Reading a nanobody interface on a phage gp6-like connector protein

The surface this nanobody covers is mostly helical. It combines an acidic patch, a stretch of largely nonpolar side chains broken by serines, and a neighbouring site where a glutamine sits beside a phenylalanine. It belongs to a phage gp6-like head-tail connector protein from Enterobacterales.

The target sequence is: MRTTRVTLRLSRAVSDVMLDDIKAIIPADALQVFINQLDETHYATLECIQTEQNCSLIASALVVWRLLGHIKSLTYRNGDVLRDVSDASQFQIFTMLRAPLTVLAVH

The starting nanobody, a VHH of 117 residues, is: QVQLQESGGGLVQAGGSLRLSCAASGSKISFLNTGWYRQAPGKQRELVAVINYEETDYADSVKGRFTISRDNAKNTVYLQMDSLRPEDTAVYYCNAIAVGRPLGVYWGQGTQVTVSS

Backbone model:
């Protein structure tokens, strides 16, 4: 399988809660983290290799943090498609994370 | 920490049924995001069903045939598999995500399901 990457863009508030969790559950060699300290909305950009296991673990973590009230919105972008997916199921999030060139913004 | 023990796998003819169990220890199952995954030989492990608190969801390939449920008194998650097909043949794994900092990620050892024609 060719290695492709999914992009997560985290707000500062979400990063404060979730960034360490993602780093702990995804192997360090599969994850790159970029911080823009001046951007509260897209504070952290995570690029993760899109294995089924990595995408499954990220989807599960997103659902847990949404249930705890730490995530207020999810926005999906893939090419020209832009959608509010804040109510997406865990399987819908997983499927989105597996799609090539996906960016998921988490606020 | 959390330990997961799967059971209920076996050999069954197409059209038959099996019920898989995932018994949890070290945390109450009601505090976990739990899912069933499966892996056929030569394929990636795929997500089959999830249960969190009172929400469930399924892969399209199993909707209407598989049901995930939870018994909090027994601290156990179940996967009821009906109308089984040969393509359901796989090792089935229980997974749980526990709230914490960092989140705890736990896997069972897997149980083999084989569906014959």
């Amino acid at each position: 399988m060719r290695t492709t990457r999914v992009t997560l863009r985290l707000s500062r508030a979400v990063s404060d809660v979730m960034l360490d969790d993602i780093k702990a559950i995804i192997p360090a060699d599969a994850l790159q983290v970029f911080i823009n300290q001046l951007d509260e909305t897209h504070y952290a950009t995570l690029e993760c290799i899109q294995t089924e296991q990595n995408c499954s673990l990220i989807a599960s973590a997103l659902v847990v943090w949404r249930l705890l009230g730490h995530i207020k919105s999810l926005t999906y972008r893939n090419g020209d498609v832009l959608r509010d997916v804040s109510d997406a199921s865990q399987f819908q999030i997983f499927t989105m994370l597996r799609a090539p060139l996906t960016v998921l913004a988490v606020h | 920490q959390v330990q997961l023990q799967e059971s209920g796998g076996g050999l069954v003819q197409a059209g038959g049924s099996l019920r898989l169990s995932c018994a949890a220890s070290g945390s109450k199952i009601s505090f976990l995001n739990t899912g069933w995954y499966r892996q056929a030989p030569g394929k990636q492990r795929e997500l089959v069903a999830v249960i969190n608190y009172e929400e469930t969801d399924y892969a399209d390939s199993v909707k209407g045939r598989f049901t995930i449920s939870r018994d909090n008194a027994k601290n156990t998650v179940y996967l009821q598999m009906d109308s089984l097909r040969p393509e359901d043949t796989a090792v089935y794994y229980c997974n749980a995500i526990a709230v914490g900092r960092p989140l705890g990620v736990y896997w069972g050892q897997g149980t083999q399901v084989t569906v014959s024609s």

Residues are numbered sequentially along each chain, without an antibody numbering scheme. Nothing here is measured in a lab: every structure is modelled, and every effect is judged from the computed interface.

At the start, the binder's CDR3 loop reaches from the target's acidic D20 and D21 across A24 and I25 to the helix bearing S60 and V64. In CDR1, N33 hydrogen bonds to the target's Q90, while CDR2 and framework residues gather around the target's F91. Each candidate is made from the working design, the best one so far, and compared with it. Substitutions always refer to the binder.

What does N52V do in CDR2? It improves predicted binding. The asparagine lies against the target's L67, whereas the valine rests on the target's V63. Both neighbours are nonpolar, so a small hydrocarbon side chain probably suits the spot better than an amide, which gives up contact with water when buried. The binder's L47 and W107 also pick up contacts with the target's F94 and L57, respectively. N52V enters the working design.

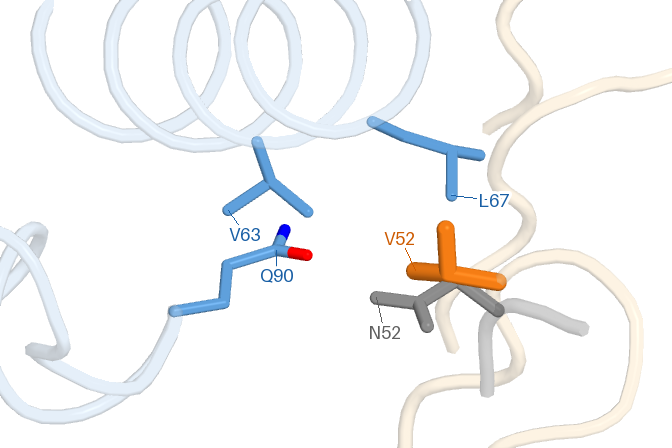
N52V is shown with the target's V63, L67 and Q90, the old side chain in gray, the new one in orange and target residues in blue. These views use one predicted model apiece and draw its polar contacts as dashes; a bond that most other predictions lack is treated as absent in the text.

How do D57G and Y58R fare together in the same loop? Predicted binding is reduced. The binder's D57 lies against the target's F91, which glycine hardly reaches, and position 58 only grazes that ring as either tyrosine or arginine. The binder's L32 also loses the target's V64. Removing a side chain from beside F91 is a plausible cost, though the added positive charge could matter too. Neither substitution is kept.

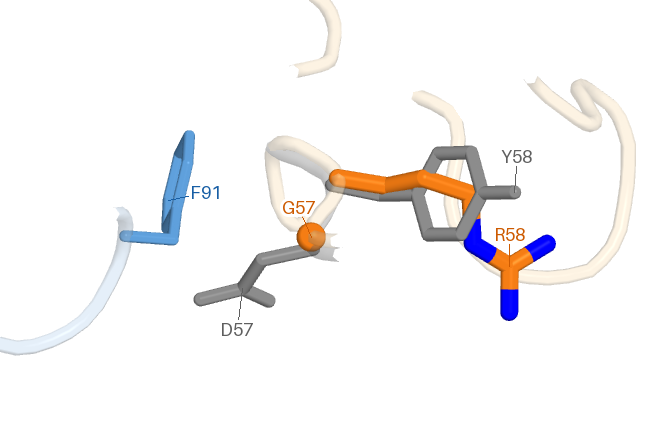
D57G and Y58R appear beside the target's F91, with the old binder laid onto the new pose.

What happens with V99R and P102V in CDR3? Predicted binding stays about the same. V99 has no steady partner, while the arginine forms a salt bridge with the target's D21. At 102, valine keeps the proline's contact with the target's A24 and trades D21 for D20. Meanwhile, the binder's L47 and W107 lose their recent contacts, which may offset the new charge pair. The working design stays as it is.

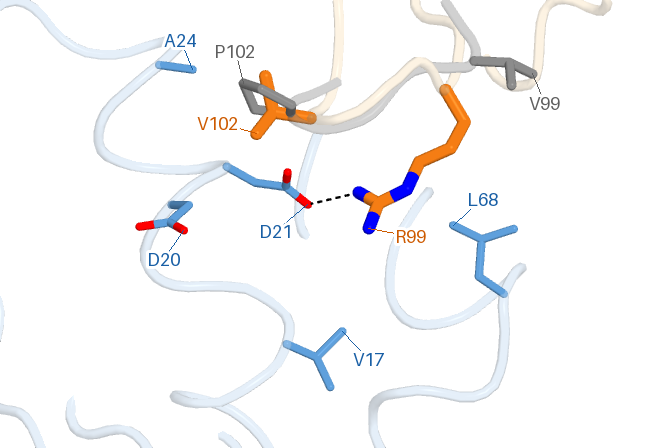
V99R and P102V are drawn with the target's V17, D20, D21, A24 and L68.

Does it matter if N33E in CDR1 is paired with Y53V in CDR2? Predicted binding is essentially unchanged. Like the asparagine, the glutamate hydrogen bonds to the target's S60 and Q90, although it no longer lies against V64. Valine at 53 meets the target's L67 just as tyrosine does. Each replacement seems to do most of its predecessor's job, and the pair is not carried forward.

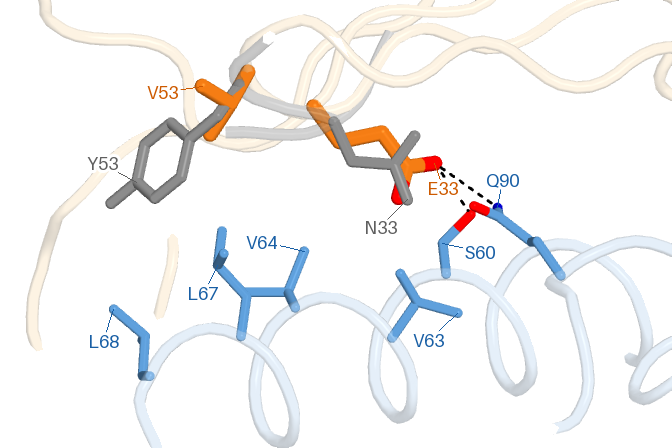
N33E and Y53V are shown among the target's S60, V63, V64, L67, L68 and Q90.

What follows from Y58L in CDR2 with I97Q in CDR3? Predicted binding is sharply reduced, and the model cannot place the binder with confidence. In the working design, I97 nestles against the target's S60, A61 and V64, while Y58 only brushes F91. A polar amide on that largely nonpolar helix face is the likelier problem, but the paired change cannot establish this. Both are dropped.

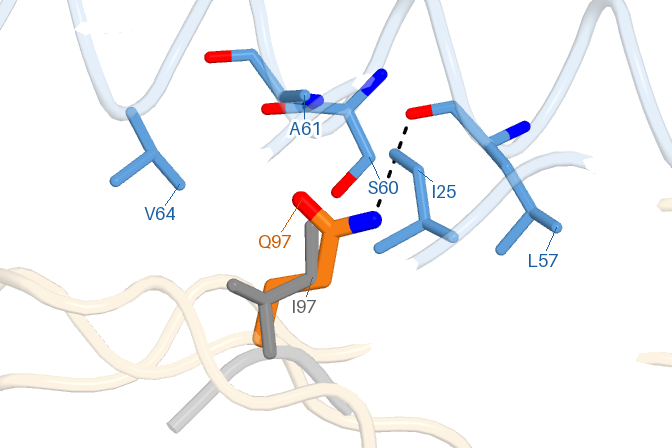
I97Q is shown with the target's I25, L57, S60, A61 and V64.

How does the interface respond to Y53G in CDR2 and V105I in CDR3? Predicted binding is improved. Glycine gives up nearly all of the tyrosine's contact with the target's L67, but the binder's L32 now reaches the target's L68. At 105, isoleucine keeps the target's I25 and extends to L57, which the binder's W107 releases. Extra nonpolar contact may help, as may the backbone freedom of glycine, and neither substitution can claim the gain alone. Both join the working design.

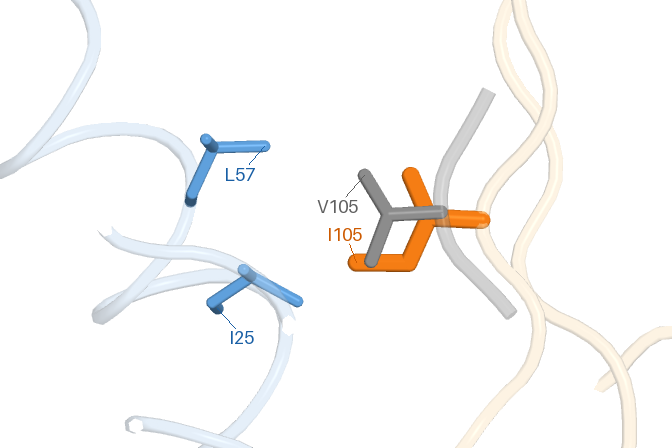
V105I is drawn next to the target's I25 and L57.

What do V99R and P102V do on this updated background? This time they improve predicted binding. The arginine only skims the target's L68, with no salt bridge in this model. Valine at 102 keeps the proline's contacts with the target's D21 and A24 and adds D20, and the binder's L103 gains the target's A61. Replacing a rigid proline may let the loop settle more closely. Both are kept, and the lesson is that the same substitutions can fare differently once other positions change.

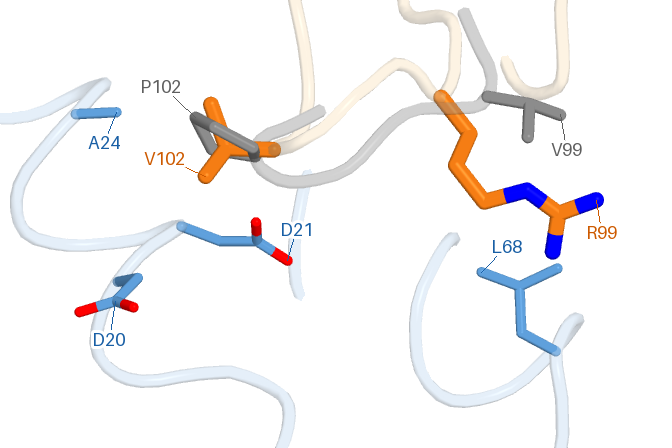
V99R and P102V appear with the target's D20, D21, A24 and L68.

What about N33L on its own in CDR1? It reduces predicted binding. Leucine keeps the contact with the target's V64 and adds S60, but its side chain cannot make the asparagine's hydrogen bond to the target's Q90. The binder's Y37 also loses its hydrogen bond to the target's S60. Since the earlier glutamate preserved the Q90 bond and was tolerated, position 33 appears to need a polar group. The asparagine stays.

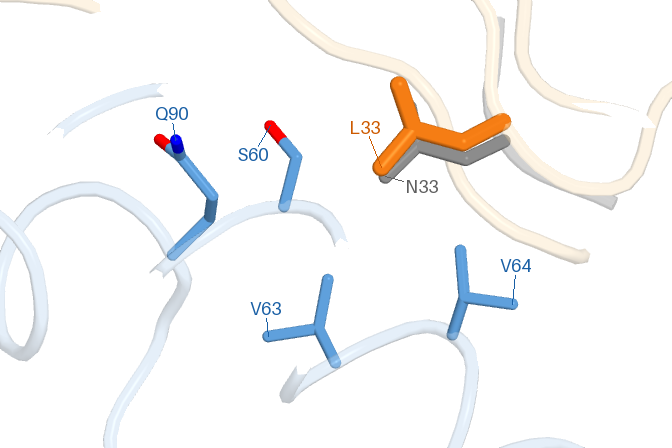
N33L is shown against the target's S60, V63, V64 and Q90.

How do L103K and I105F play out in CDR3? There is a large reduction in predicted binding, with no reliable placement of the binder. L103 normally hydrogen bonds through its backbone to the target's D21 and tucks its side chain against D21, A61 and W65. Lysine might seem a match for the aspartate, but it would also bring a charge to the nonpolar A61 and W65. Phenylalanine at 105 could be too bulky beside the target's I25 and L57. Either could be responsible, and neither is retained.

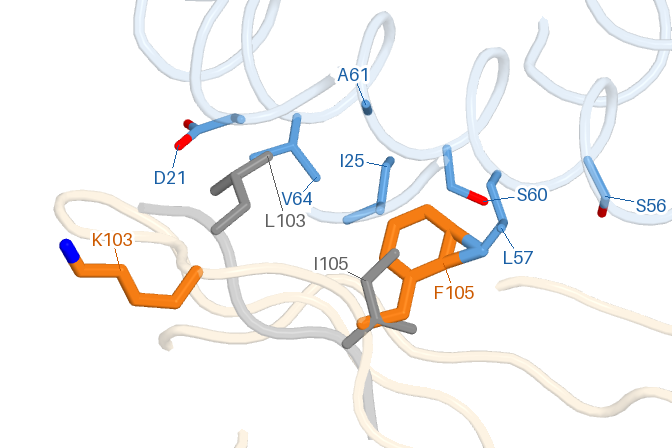
L103K and I105F are drawn with the target's D21, I25, S56, L57, S60, A61 and V64.

What is the effect of E55R alone in CDR2? Predicted binding is greatly reduced, and the complex has no dependable modelled arrangement. E55 has no steady contact with the target, so the contacts do not explain this. Reversing the charge might disturb the loop or the longer-range electrostatics, but that is conjecture. The working design keeps its glutamate.

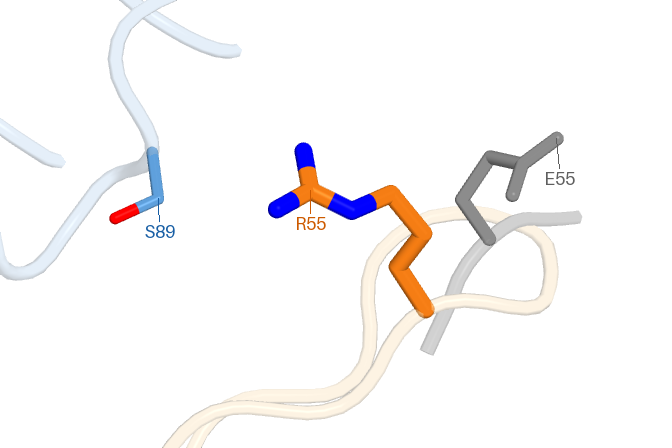
E55R is shown with the target's S89.

What if Y58N in CDR2 accompanies L103K in CDR3? Again predicted binding is heavily reduced, and the binder's position becomes uncertain. Y58 offers only a glancing touch on the target's F91, whereas L103 sits against the target's D21, A61 and W65. Lysine at 103 has now given this result with different partners, which strengthens the suspicion that the site needs a nonpolar side chain without isolating it. The candidate is set aside.

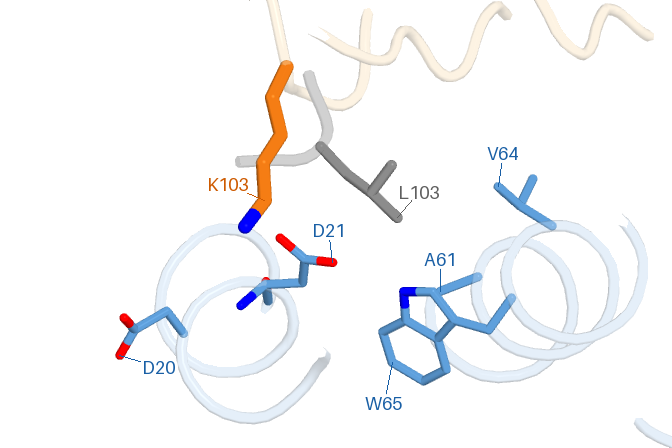
L103K appears with the target's D20, D21, A61, V64 and W65, the variant laid onto the earlier design's pose.

How does D57W in CDR2 combine with R99I in CDR3? The pair strongly reduces predicted binding and leaves no trustworthy docked structure. Beforehand, the binder's D57 rests on the target's F91, and R99 scarcely meets the target's L68. Tryptophan may be too large beside F91, or the arginine's charge may be useful near the acidic patch. Earlier designs manage with the similar valine at 99, which leans suspicion toward position 57. Neither change goes forward.

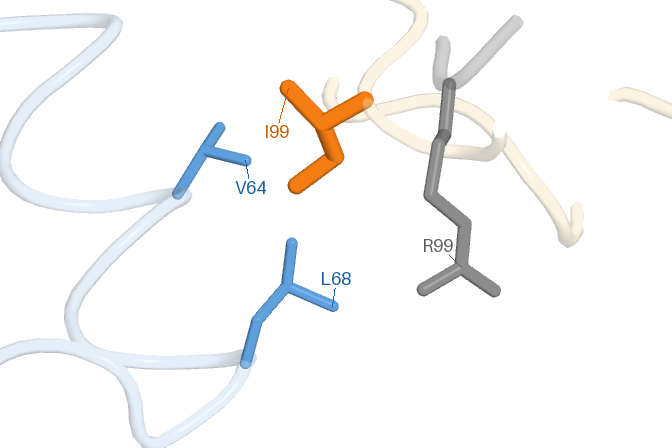
R99I is drawn with the target's V64 and L68, the variant laid onto the earlier design's pose.

What comes of V52I and Y58H, both in CDR2? Predicted binding is reduced by a wide margin, and the model settles on no convincing complex. By now V52 fits against both V63 and L67 of the target, and isoleucine's extra carbon could crowd that spot. However, Y58 changes too, and despite its faint contact with the target's F91 it might support the loop. The working design is left alone.

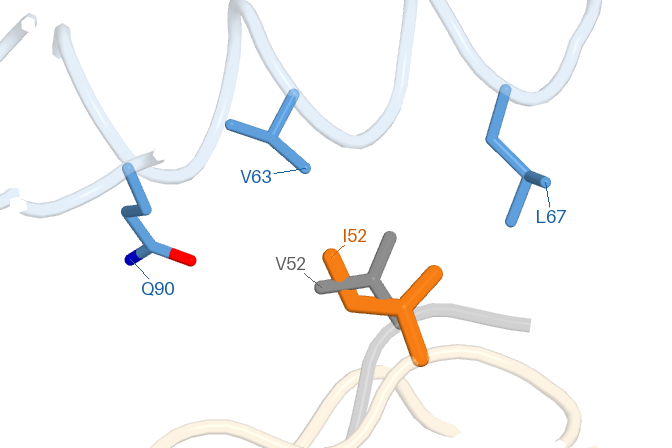
V52I is shown with the target's V63, L67 and Q90.

Where do G104Q and I105V in CDR3 lead? They yield improved predicted binding. Position 104 has no steady target contact as glycine or glutamine, and valine at 105 touches the target's I25 and L57 just as isoleucine does. Farther away, the binder's framework Q44 gains a hydrogen bond to the target's R98. Local contacts say little about the gain, though replacing glycine could stiffen the loop. Both are adopted, returning 105 to its starting residue.

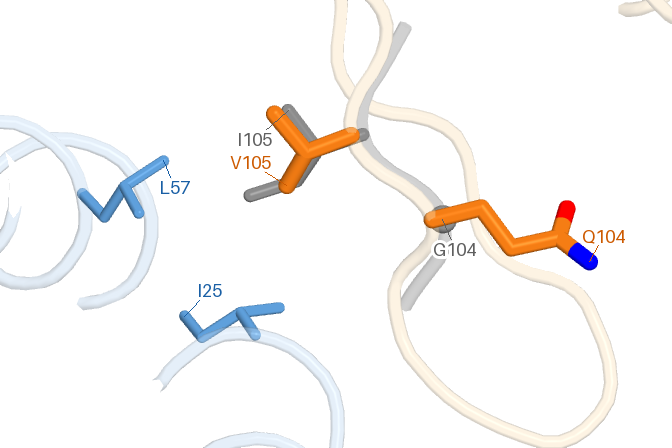
G104Q and I105V appear with the target's I25 and L57.

What do L32K in CDR1 and Y58M in CDR2 bring? The result is a steep reduction in predicted binding. L32 lies across the target's V64, L67 and L68, while lysine holds no steady contact. Methionine at 58 grazes the target's F91 much as tyrosine does. The binder's N33 also loses its bond to the target's Q90, and V52 loses the target's L67. Putting a charge at this nonpolar cluster is the most plausible cause, though it is not tested alone. Both are discarded.

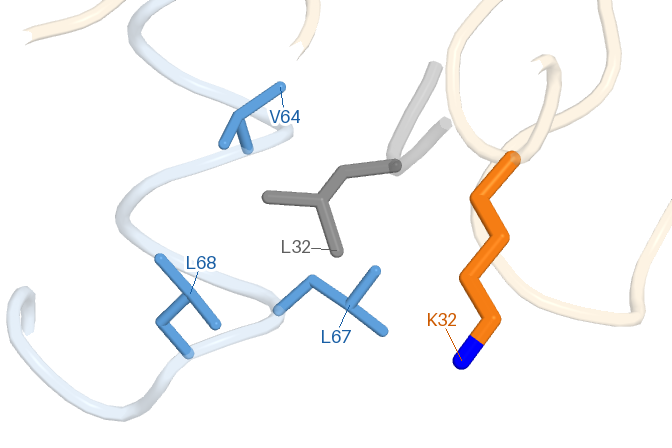
L32K is drawn beside the target's V64, L67 and L68.

How do N33Y in CDR1 and Y58G in CDR2 compare with the working design? Predicted binding comes out about level. Tyrosine at 33 preserves the hydrogen bond to the target's Q90 and spreads over S60, V63 and V64, while the binder's Y37 loses its bond to S60. This fits the idea that position 33 needs a hydrogen-bonding group. Glycine at 58 remains marginal to the target's F91, suggesting that the ring at 58 is dispensable, at least in this pairing. The candidate is not adopted.

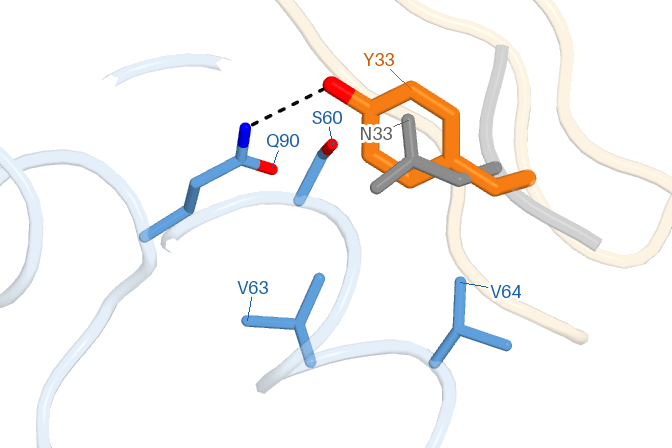
N33Y is shown with the target's S60, V63, V64 and Q90.

The best design overall is therefore the one reached with G104Q and I105V. It differs from the start by N52V, Y53G, V99R, P102V and G104Q. Its predicted binding is greatly improved over the start, and its interface is modelled with confidence, including a salt bridge from the binder's R99 to the target's D21.

Its sequence is: QVQLQESGGGLVQAGGSLRLSCAASGSKISFLNTGWYRQAPGKQRELVAVIVGEETDYADSVKGRFTISRDNAKNTVYLQMDSLRPEDTAVYYCNAIARGRVLQVYWGQGTQVTVSS

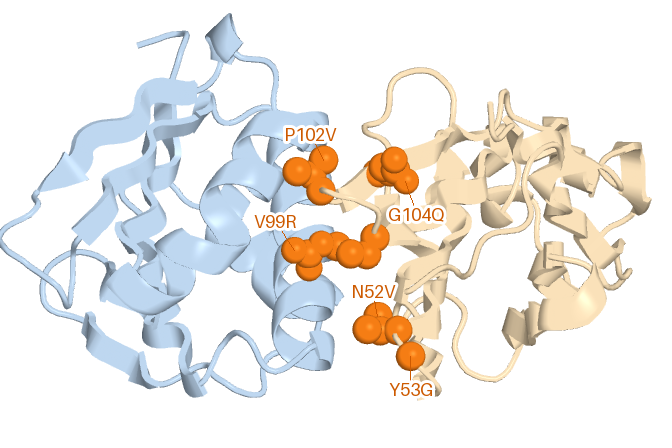
The whole final complex is shown with the target in pale blue, the binder in pale orange and side chains that differ from the start as orange spheres.

For this target, the predictions favor compact nonpolar side chains along the helices. On the binder, that means L32 against the target's V64, L67 and L68, V52 against V63 and L67, and I97 against S60 and V64. It also means L103 against the target's A61 and W65, with its backbone bonded to D21, and valine or isoleucine at 105 against I25 and L57. Position 33 does best with a side chain able to hydrogen bond to the target's Q90. R99 and V102 together suit the target's patch around D20, D21 and A24, while the binder's L47, D57 and A59 surround the target's F91.

The predictions disfavor a purely nonpolar leucine at 33 and a charge reversal at 55, each tested alone. On the weaker evidence of paired substitutions, they also argue against lysine at 32 or 103, glutamine at 97, more bulk at 52, an aromatic ring at 105, and either glycine or tryptophan at 57.